The target was a bacterial protein of the GlcNAc-PI de-N-acetylase family, or possibly one domain of it. The site spanned a strand near its N-terminus and the neighbouring helices, strands and loops.

Target sequence: MYRRIQPHFVLTHSLQDPYNYDHPLASHLAQEARIIAQAEGYRPGEKIVAAPPVYCFEPHQPEQCNWKPDVLLDITAVWEKKYQAIQCMQGQEHLWEYYTRVALQRGVQAKRNIGITAARDIVHGEAFQSIFPRVTENLA

Starting minibinder, 77 residues: GRFLVVFFAADGEVYTFPFSLEPPDQNVLAAMVSEDDRTMILFLGDGSSLVLERKDDEWEVTYVDADGNEEVIERQR

The two are predicted to dock like this:
């Protein structure tokens, strides 16, 4: 699938999850497919794809999943849409509060990481963990 | 742009969903998975979303535009 689709990125579950032991099956398969798609000796003659970045979305208890954010997205502009979806998807109001607190915390984290001189008002954030390092020609 | 979602579902299987967003520079900003592993929502940069929902023995993929209008765009096993 990776060679046919040539994805720019992959989204999957966290690499570890002691509360949902089956979730890492998805991230494991995503990693294996990435490795196989890059192996030139595997099915010679097929076009080799660039190795796409793989991002893990935040699990409910990230500390227990050995998950840490290394990509923070500013979602302030779409937060109202996400909140409405949370309300539809989660029938228990304490989960509405839970997801709101997570988004607010990631927003504070994002704002602190861009610096106090930034003219950007980040309120809500979304975090991802990148499984593979970014390859670049410069640090800028 | 093009991306894959690799998702573990309530039936104990792993599913792969390819997406190709328009315009090509459209972003995924956030993702949310229901606790029962039957629903996933992807929030896009233009305020639209993609809803992946397991119904009986198939997946239903719904596009929700920024105004809240819904359209089922795909069904797959």
């Amino acid at each position: 699938m990776y060679r046919r689709i040539q994805p720019h990125f992959v989204l999957t579950h966290s690499l570890q999850d002691p509360y949902n032991y089956d979730h890492p099956l998805a991230s494991h398969l995503a990693q294996e497919a990435r490795i196989i798609a890059q192996a030139e000796g595997y099915r010679p003659g097929e076009k080799i794809v660039a190795a796409p970045p793989v991002y893990c979305f935040e699990p409910h208890q990230p500390e227990q999943c050995n998950w840490k954010p290394d990509v923070l997205l500013d979602i302030t502009a779409v937060w109202e849409k996400k909140y409405q979806a949370i309300q539809c998807m989660q029938g228990q109001e304490h989960l509405w509060e839970y997801y709101t607190r997570v988004a607010l915390q990631r927003g504070v984290q994002a704002k602190r990481n861009i610096g106090i001189t930034a003219a950007r008002d980040i309120v809500h954030g979304e975090a991802f963990q990148s499984i593979f390092p970014r390859v670049t020609e410069n640090l800028a | 742009g093009r991306f894959l979602v690799v998702f573990f579902a309530a039936d104990g299987e792993v599913y792969t969903f390819p997406f190709s967003l328009e315009p090509p520079d459209q972003n995924v900003l956030a993702a949310m998975v229901s606790e029962d592993d039957r629903t996933m929502i992807l929030f896009l940069g233009d305020g639209s979303s993609l809803v992946l929902e397991r119904k009986d023995d198939e997946w239903e993929v719904t596009y929700v535009d920024a105004d809240g209008n819904e359209e089922v765009i795909e069904r797959q096993r």

All structures and outcomes here came from a prediction model, and real binding may differ.

At the start, the binder's first strand paired with target Phe9 and Leu11, while its third and fourth strands lay against the target helix running through Lys81 and Met89. Each step was compared with the parent sequence, meaning the best design up to then.

Step 1 combined F3L, L4M and A30N, and predicted affinity was far lower. Binder Phe3 had rested on target Phe9, Leu4 had made the strand pairing, and Ala30 had touched target Glu126. No reliable complex emerged, so the responsible substitution was unclear.

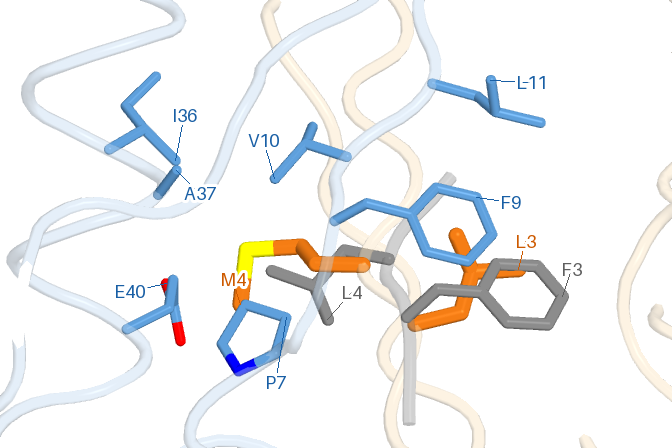
L4M and F3L near target Pro7, Phe9, Val10 and Leu11, with old side chains gray, new ones orange and target residues blue. Only one of the repeated predictions is pictured each time, with dashes for its possible hydrogen bonds; some don't hold up in repeat predictions, and the text doesn't count them.

Step 2, F43W with D67T, was much less likely to bind, by the model. Binder Phe43 had lain against target Lys81, Lys82 and Ala85, whereas loop residue Asp67 had no lasting contact. Tryptophan may have been too bulky, though the model gave no dependable pose to check.

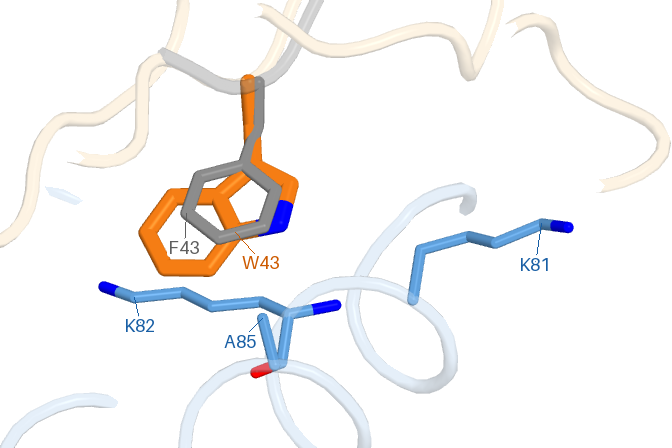
F43W overlaid on the earlier pose, with target Lys81, Lys82 and Ala85.

In step 3, M32F, I41T and L42I lowered predicted affinity. In the binder's third strand, Phe32 met target Tyr99 instead of Ile86 and Met89. In the fourth, Thr41 only grazed target Met89, and Ile42 lost a faint contact with target Leu11. The binder shifted, perhaps because its hydrophobic cover over Met89 had thinned.

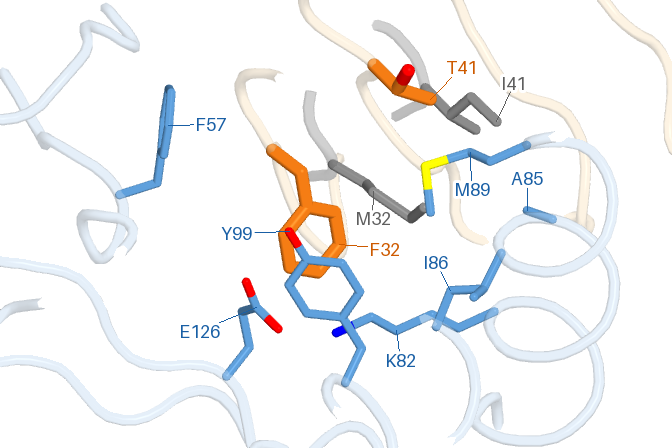
M32F and I41T near target Ile86, Met89 and Tyr99.

Step 4 brought F8L and F43M, and the design was more likely to bind, by the model. Binder Leu8 kept the backbone hydrogen bond to target His13 and the packing on Asp22 and His23, but lost Leu25. Binder Met43 retained target Lys81 and Lys82 without Ala85. Flexible methionine may suit the lysines' aliphatic stems, but the contacts alone did not explain the gain. This became the parent sequence.

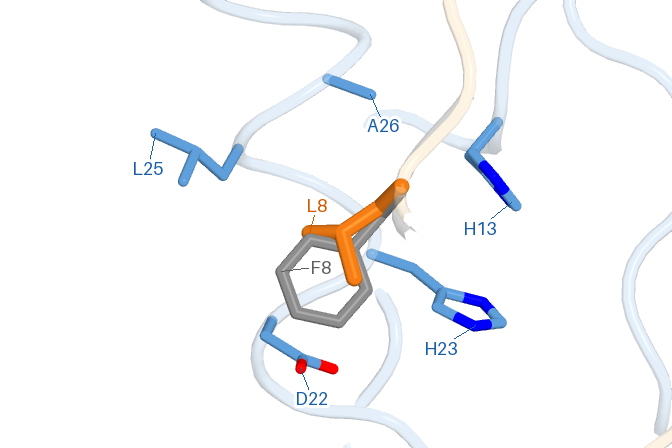
F8L beside target His13, Asp22, His23 and Leu25.

With L8F and P18L in step 5, predicted affinity rose again. The restored binder Phe8 now packed on target His13, and Leu18, in the second strand, touched target Ile5 as proline had. Backbone bonding to target His8 passed from binder Arg2 to Phe3, and Val5 now paired with target Phe9 and Leu11. The first strand had apparently slid by one residue, perhaps into a better register. Both substitutions were kept.

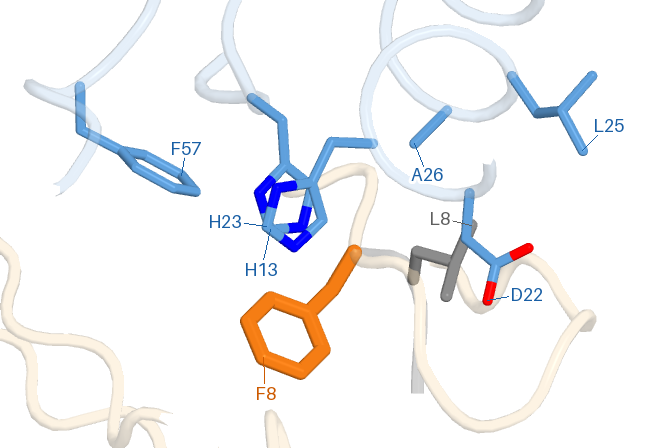
L8F near target His13, Asp22, His23 and Phe57.

Step 6 tried V5D, L29A and A31L, which left the design far less likely to bind, by the model. Besides pairing, binder Val5 had touched target Pro7. In the third strand, Leu29 had met target Val78, and Ala31 had touched target Phe57 and bonded to Glu126 through its backbone. The variant had no trustworthy pose.

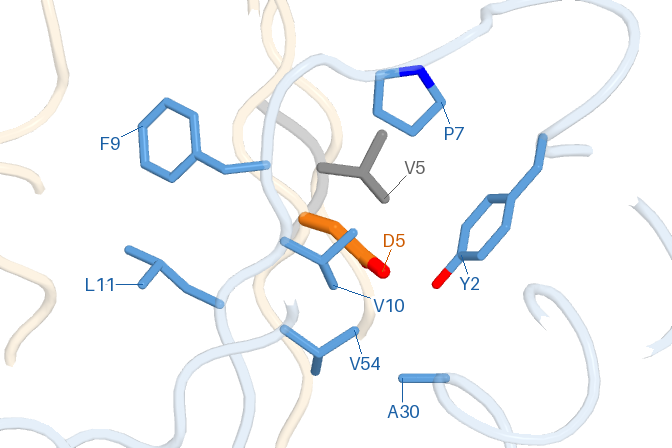
V5D overlaid on the earlier pose, with target Pro7, Phe9 and Leu11.

Step 7 used just V5D and A31L, and predicted affinity was again far lower. Keeping binder Leu29 against target Val78 did not restore a convincing complex.

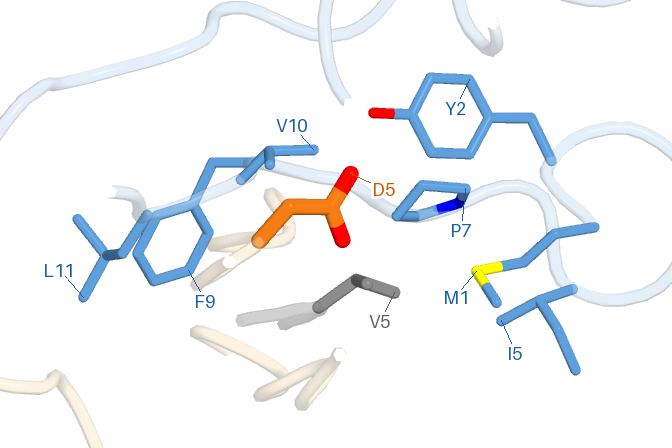
V5D overlaid on the earlier pose, near target Ile5, Pro7, Phe9 and Leu11.

For step 8, L18F and L42F, the model made binding much less likely. Binder Phe18 reached target Met1 as well as Ile5, and Phe42 pressed on target Leu11, which leucine had only brushed. However, binder Phe3 lost its backbone bond to target Phe9. The larger rings may have gained packing at the expense of strand pairing.

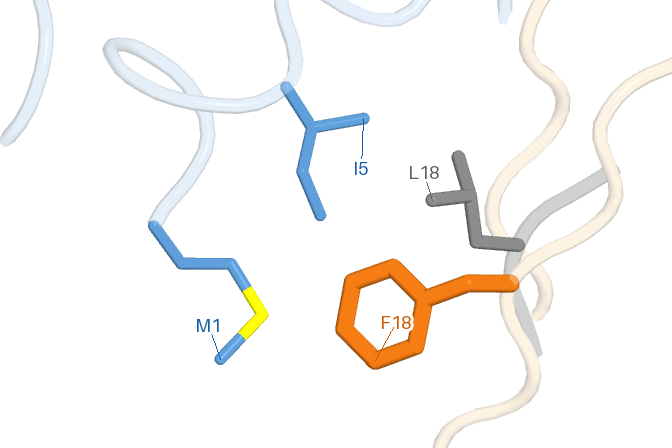
L18F beside target Met1 and Ile5.

Step 9 paired V5D with L29A, and predicted affinity fell steeply. No reliable pose formed, even with binder Ala31 left against target Phe57. Suspicion fell on V5D, shared with steps 6 and 7: aspartate favors strands poorly and would put a charge among nonpolar neighbours.

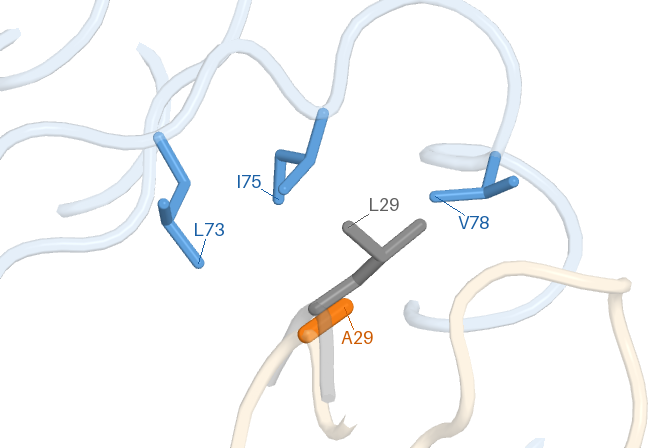
L29A overlaid on the earlier pose, with target Leu73, Ile75 and Val78.

V5D, V6I and A31L made up step 10, which was far less likely to bind, by the model. Binder Val6 had only skimmed target Leu11, and where isoleucine would sit could not be established. Every variant with Asp5 lacked a settled pose, although V5D was never tested alone.

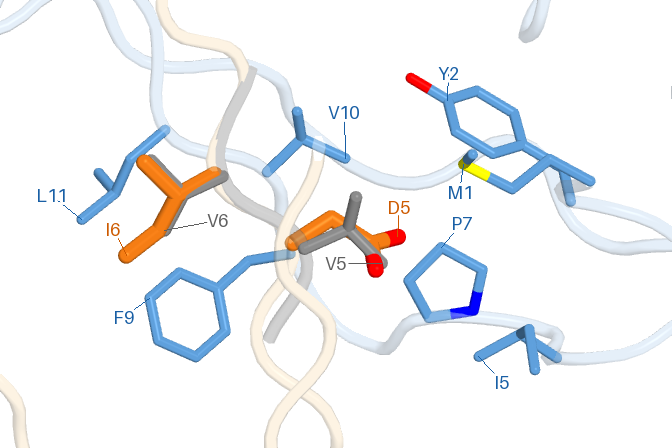
V5D and V6I overlaid on the earlier pose, near target Pro7, Phe9, Val10 and Leu11.

Step 11 introduced F8L, V14W and A31T, giving much lower predicted affinity. Binder Leu8 regained the backbone bond to target His13. Valine at binder position 14, in the second strand, had fitted against target Leu25, Ala26 and Leu29, whereas tryptophan met Leu25 and His28. Binder Thr31 added hydrogen bonds to target Lys82 and Glu126 but lost Phe57. The pose moved and binder Arg2 resumed its old pairing, suggesting a return to the earlier register.

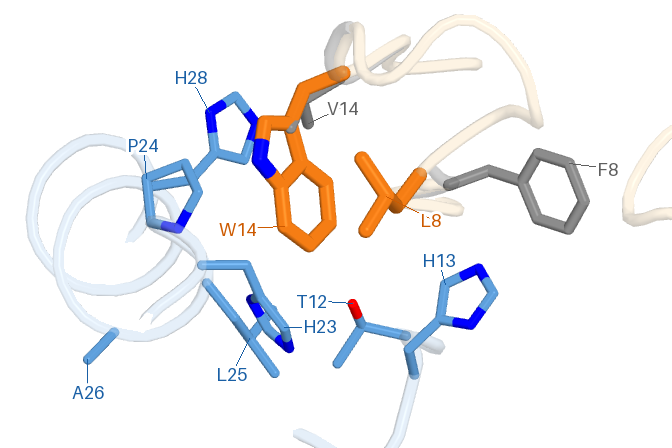
V14W and F8L near target His13, Leu25, Ala26 and His28.

After A10S and A31L in step 12, binding was far less likely, by the model. Binder Ala10, in the first strand, had made only marginal contact with target Asp22, so crowding by Leu31 near target Phe57 seemed the likelier cause. There was no credible pose to confirm it.

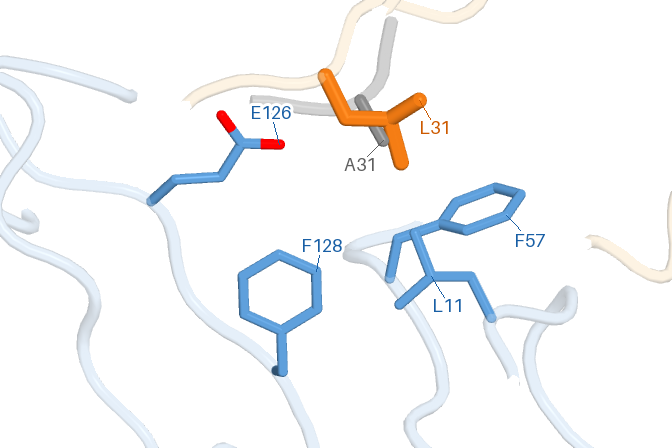
A31L among target Leu11, Phe57, Glu126 and Phe128.

Step 13 tested G12H and A31Y, and predicted affinity dropped sharply. Binder His12 kept the loop's backbone bond to target Asp22. Binder Tyr31 reached target Phe57, Glu126 and Phe128 and bonded to the backbone of Glu58. Yet binder Ala30 lost target Lys82 and Glu126, and Phe3 lost its bond to target Phe9. The ring may have displaced its neighbours, or the loop may have needed glycine's flexibility.

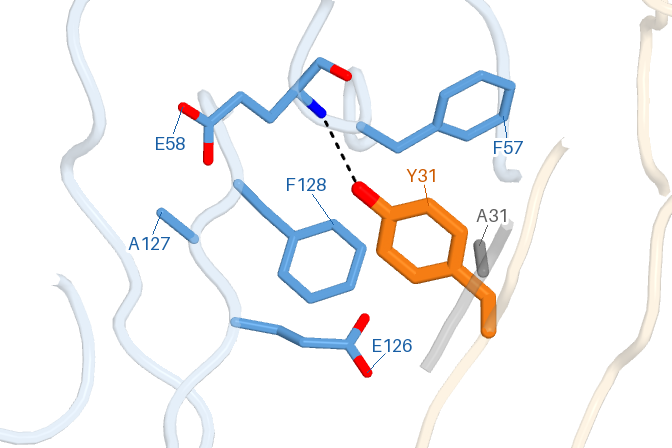
A31Y beside target Phe57, Glu58, Glu126 and Phe128.

Step 14 combined A10S, L29A and A31L, and predicted affinity was higher. Binder Ser10 still only grazed target Asp22, and Ala29 still touched target Val78. Binder Leu31 packed on target Phe57 and Phe128, with backbone bonds to Lys82 and Glu126. Binder Ala30 moved to target Ile75, Met32 gained target Met89, and Phe8 gained target Phe57.

Only L29A distinguished this from step 12. A smaller residue at 29 probably let the strand settle so that leucine fitted against the aromatic pair. All three substitutions entered the parent sequence.

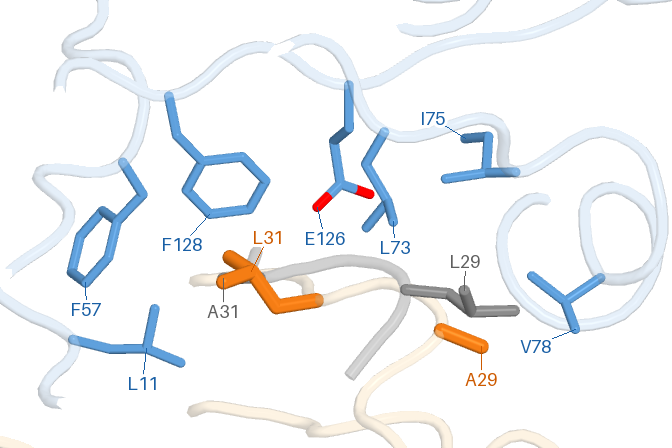
A31L and L29A near target Phe57, Ile75, Val78 and Phe128.

In step 15, R2W and A29F made the design much less likely to bind, by the model. Binder Arg2 had lain against target His8 and Phe9, and Ala29 against target Val78. No dependable pose remained. Renewed crowding at 29 was plausible, but R2W could also have been responsible.

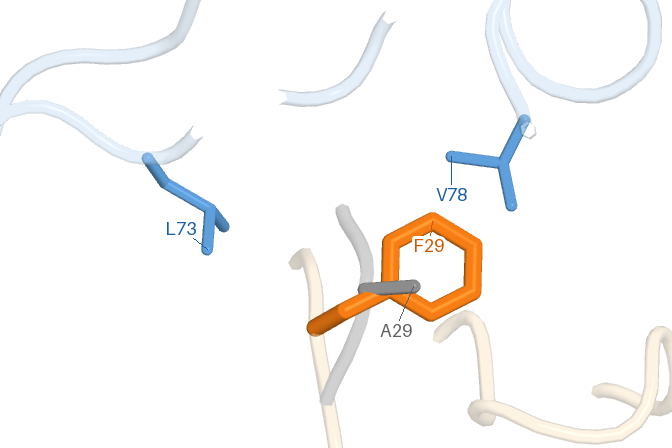
A29F overlaid on the earlier pose, with target Leu73 and Val78.

Step 16 carried F3I, L4Y and D37Y, and its predicted affinity was far below that of the parent sequence. Binder Ile3 touched target Phe9 but lost the backbone bonds, while Tyr4 took over the pairing with target Phe9 and Leu11, again suggesting a slipped register. In a binder loop, Tyr37 traded aspartate's hydrogen bond to target His23 for packing on His13 and Asn20. The whole binder shifted.

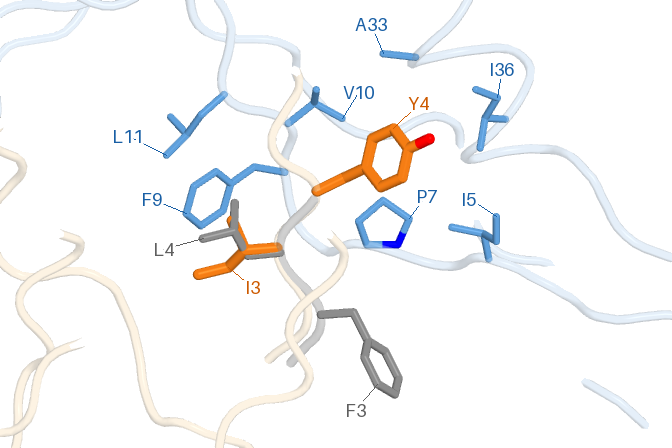
L4Y and F3I near target Pro7, Phe9, Val10, Leu11 and Ala33.

With F8L and E35N, step 17 was far less likely to bind, by the model. Binder Leu8 left target Phe57 for Tyr21 and Leu25, and bonded to His13 through its backbone. Binder loop residue Asn35 kept the hydrogen bond to target Tyr99 but exchanged Gln90 for Leu95. The pose shifted and binder Arg2 paired with target His8 again. Leucine at 8 thus seemed to go with the earlier register, which may explain why it was acceptable in step 4 but not later.

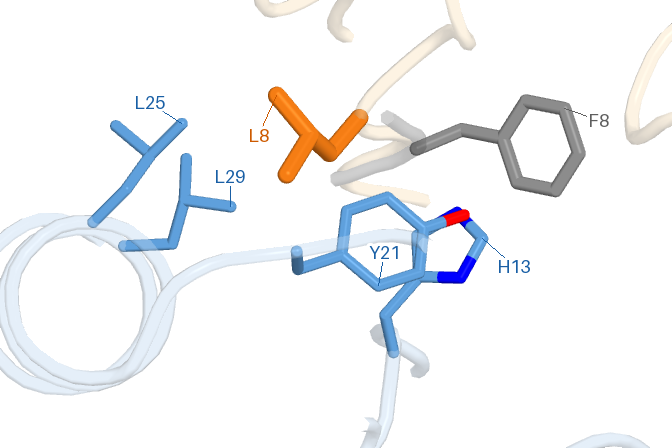
F8L near target His13, Tyr21, Leu25 and Leu29, with the old binder overlaid on the new pose.

The best design overall came from step 14 and carried A10S, P18L, L29A, A31L and F43M. Its predicted affinity was far higher than the starting binder's, with a confidently modelled interface.

Final sequence: GRFLVVFFASDGEVYTFLFSLEPPDQNVAALMVSEDDRTMILMLGDGSSLVLERKDDEWEVTYVDADGNEEVIERQR

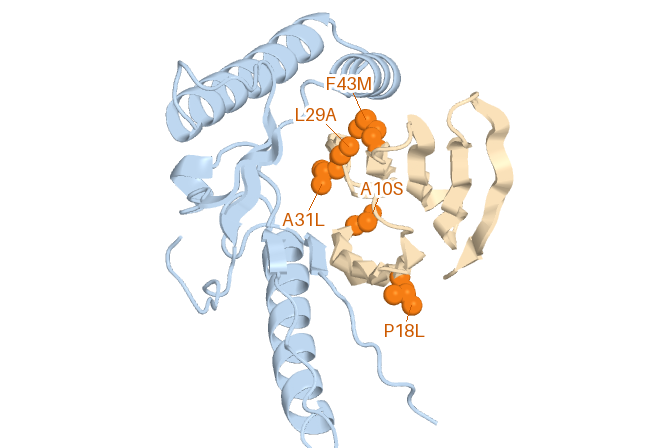
The whole final complex, with the target pale blue, the binder pale orange and side chains that differ from the start as orange spheres.

The predictions favored a binder whose first strand paired with target His8, Phe9 and Leu11 through Phe3, Val5 and Phe7. Binder Phe7 and Val14 covered the target helix around Ala26 and Leu29, Phe8 met target His13 and Phe57, and Leu18 sufficed against target Ile5. In the third strand, the model preferred small Ala29 together with Leu31, a medium hydrophobic side chain against target Phe57 and Phe128. Binder Met32 and Ile41 covered target Met89, and flexible Met43 lay along target Lys81 and Lys82. Polar binder Glu35 and Asp37 supplied hydrogen bonds to target Tyr99 and His23.

The things to avoid, mostly inferred from combined substitutions, were a charge at binder position 5, leucine at 8 in this register, a large residue at 31 without room made at 29, and bulkier aromatics that added local contacts while disturbing the strand pairing.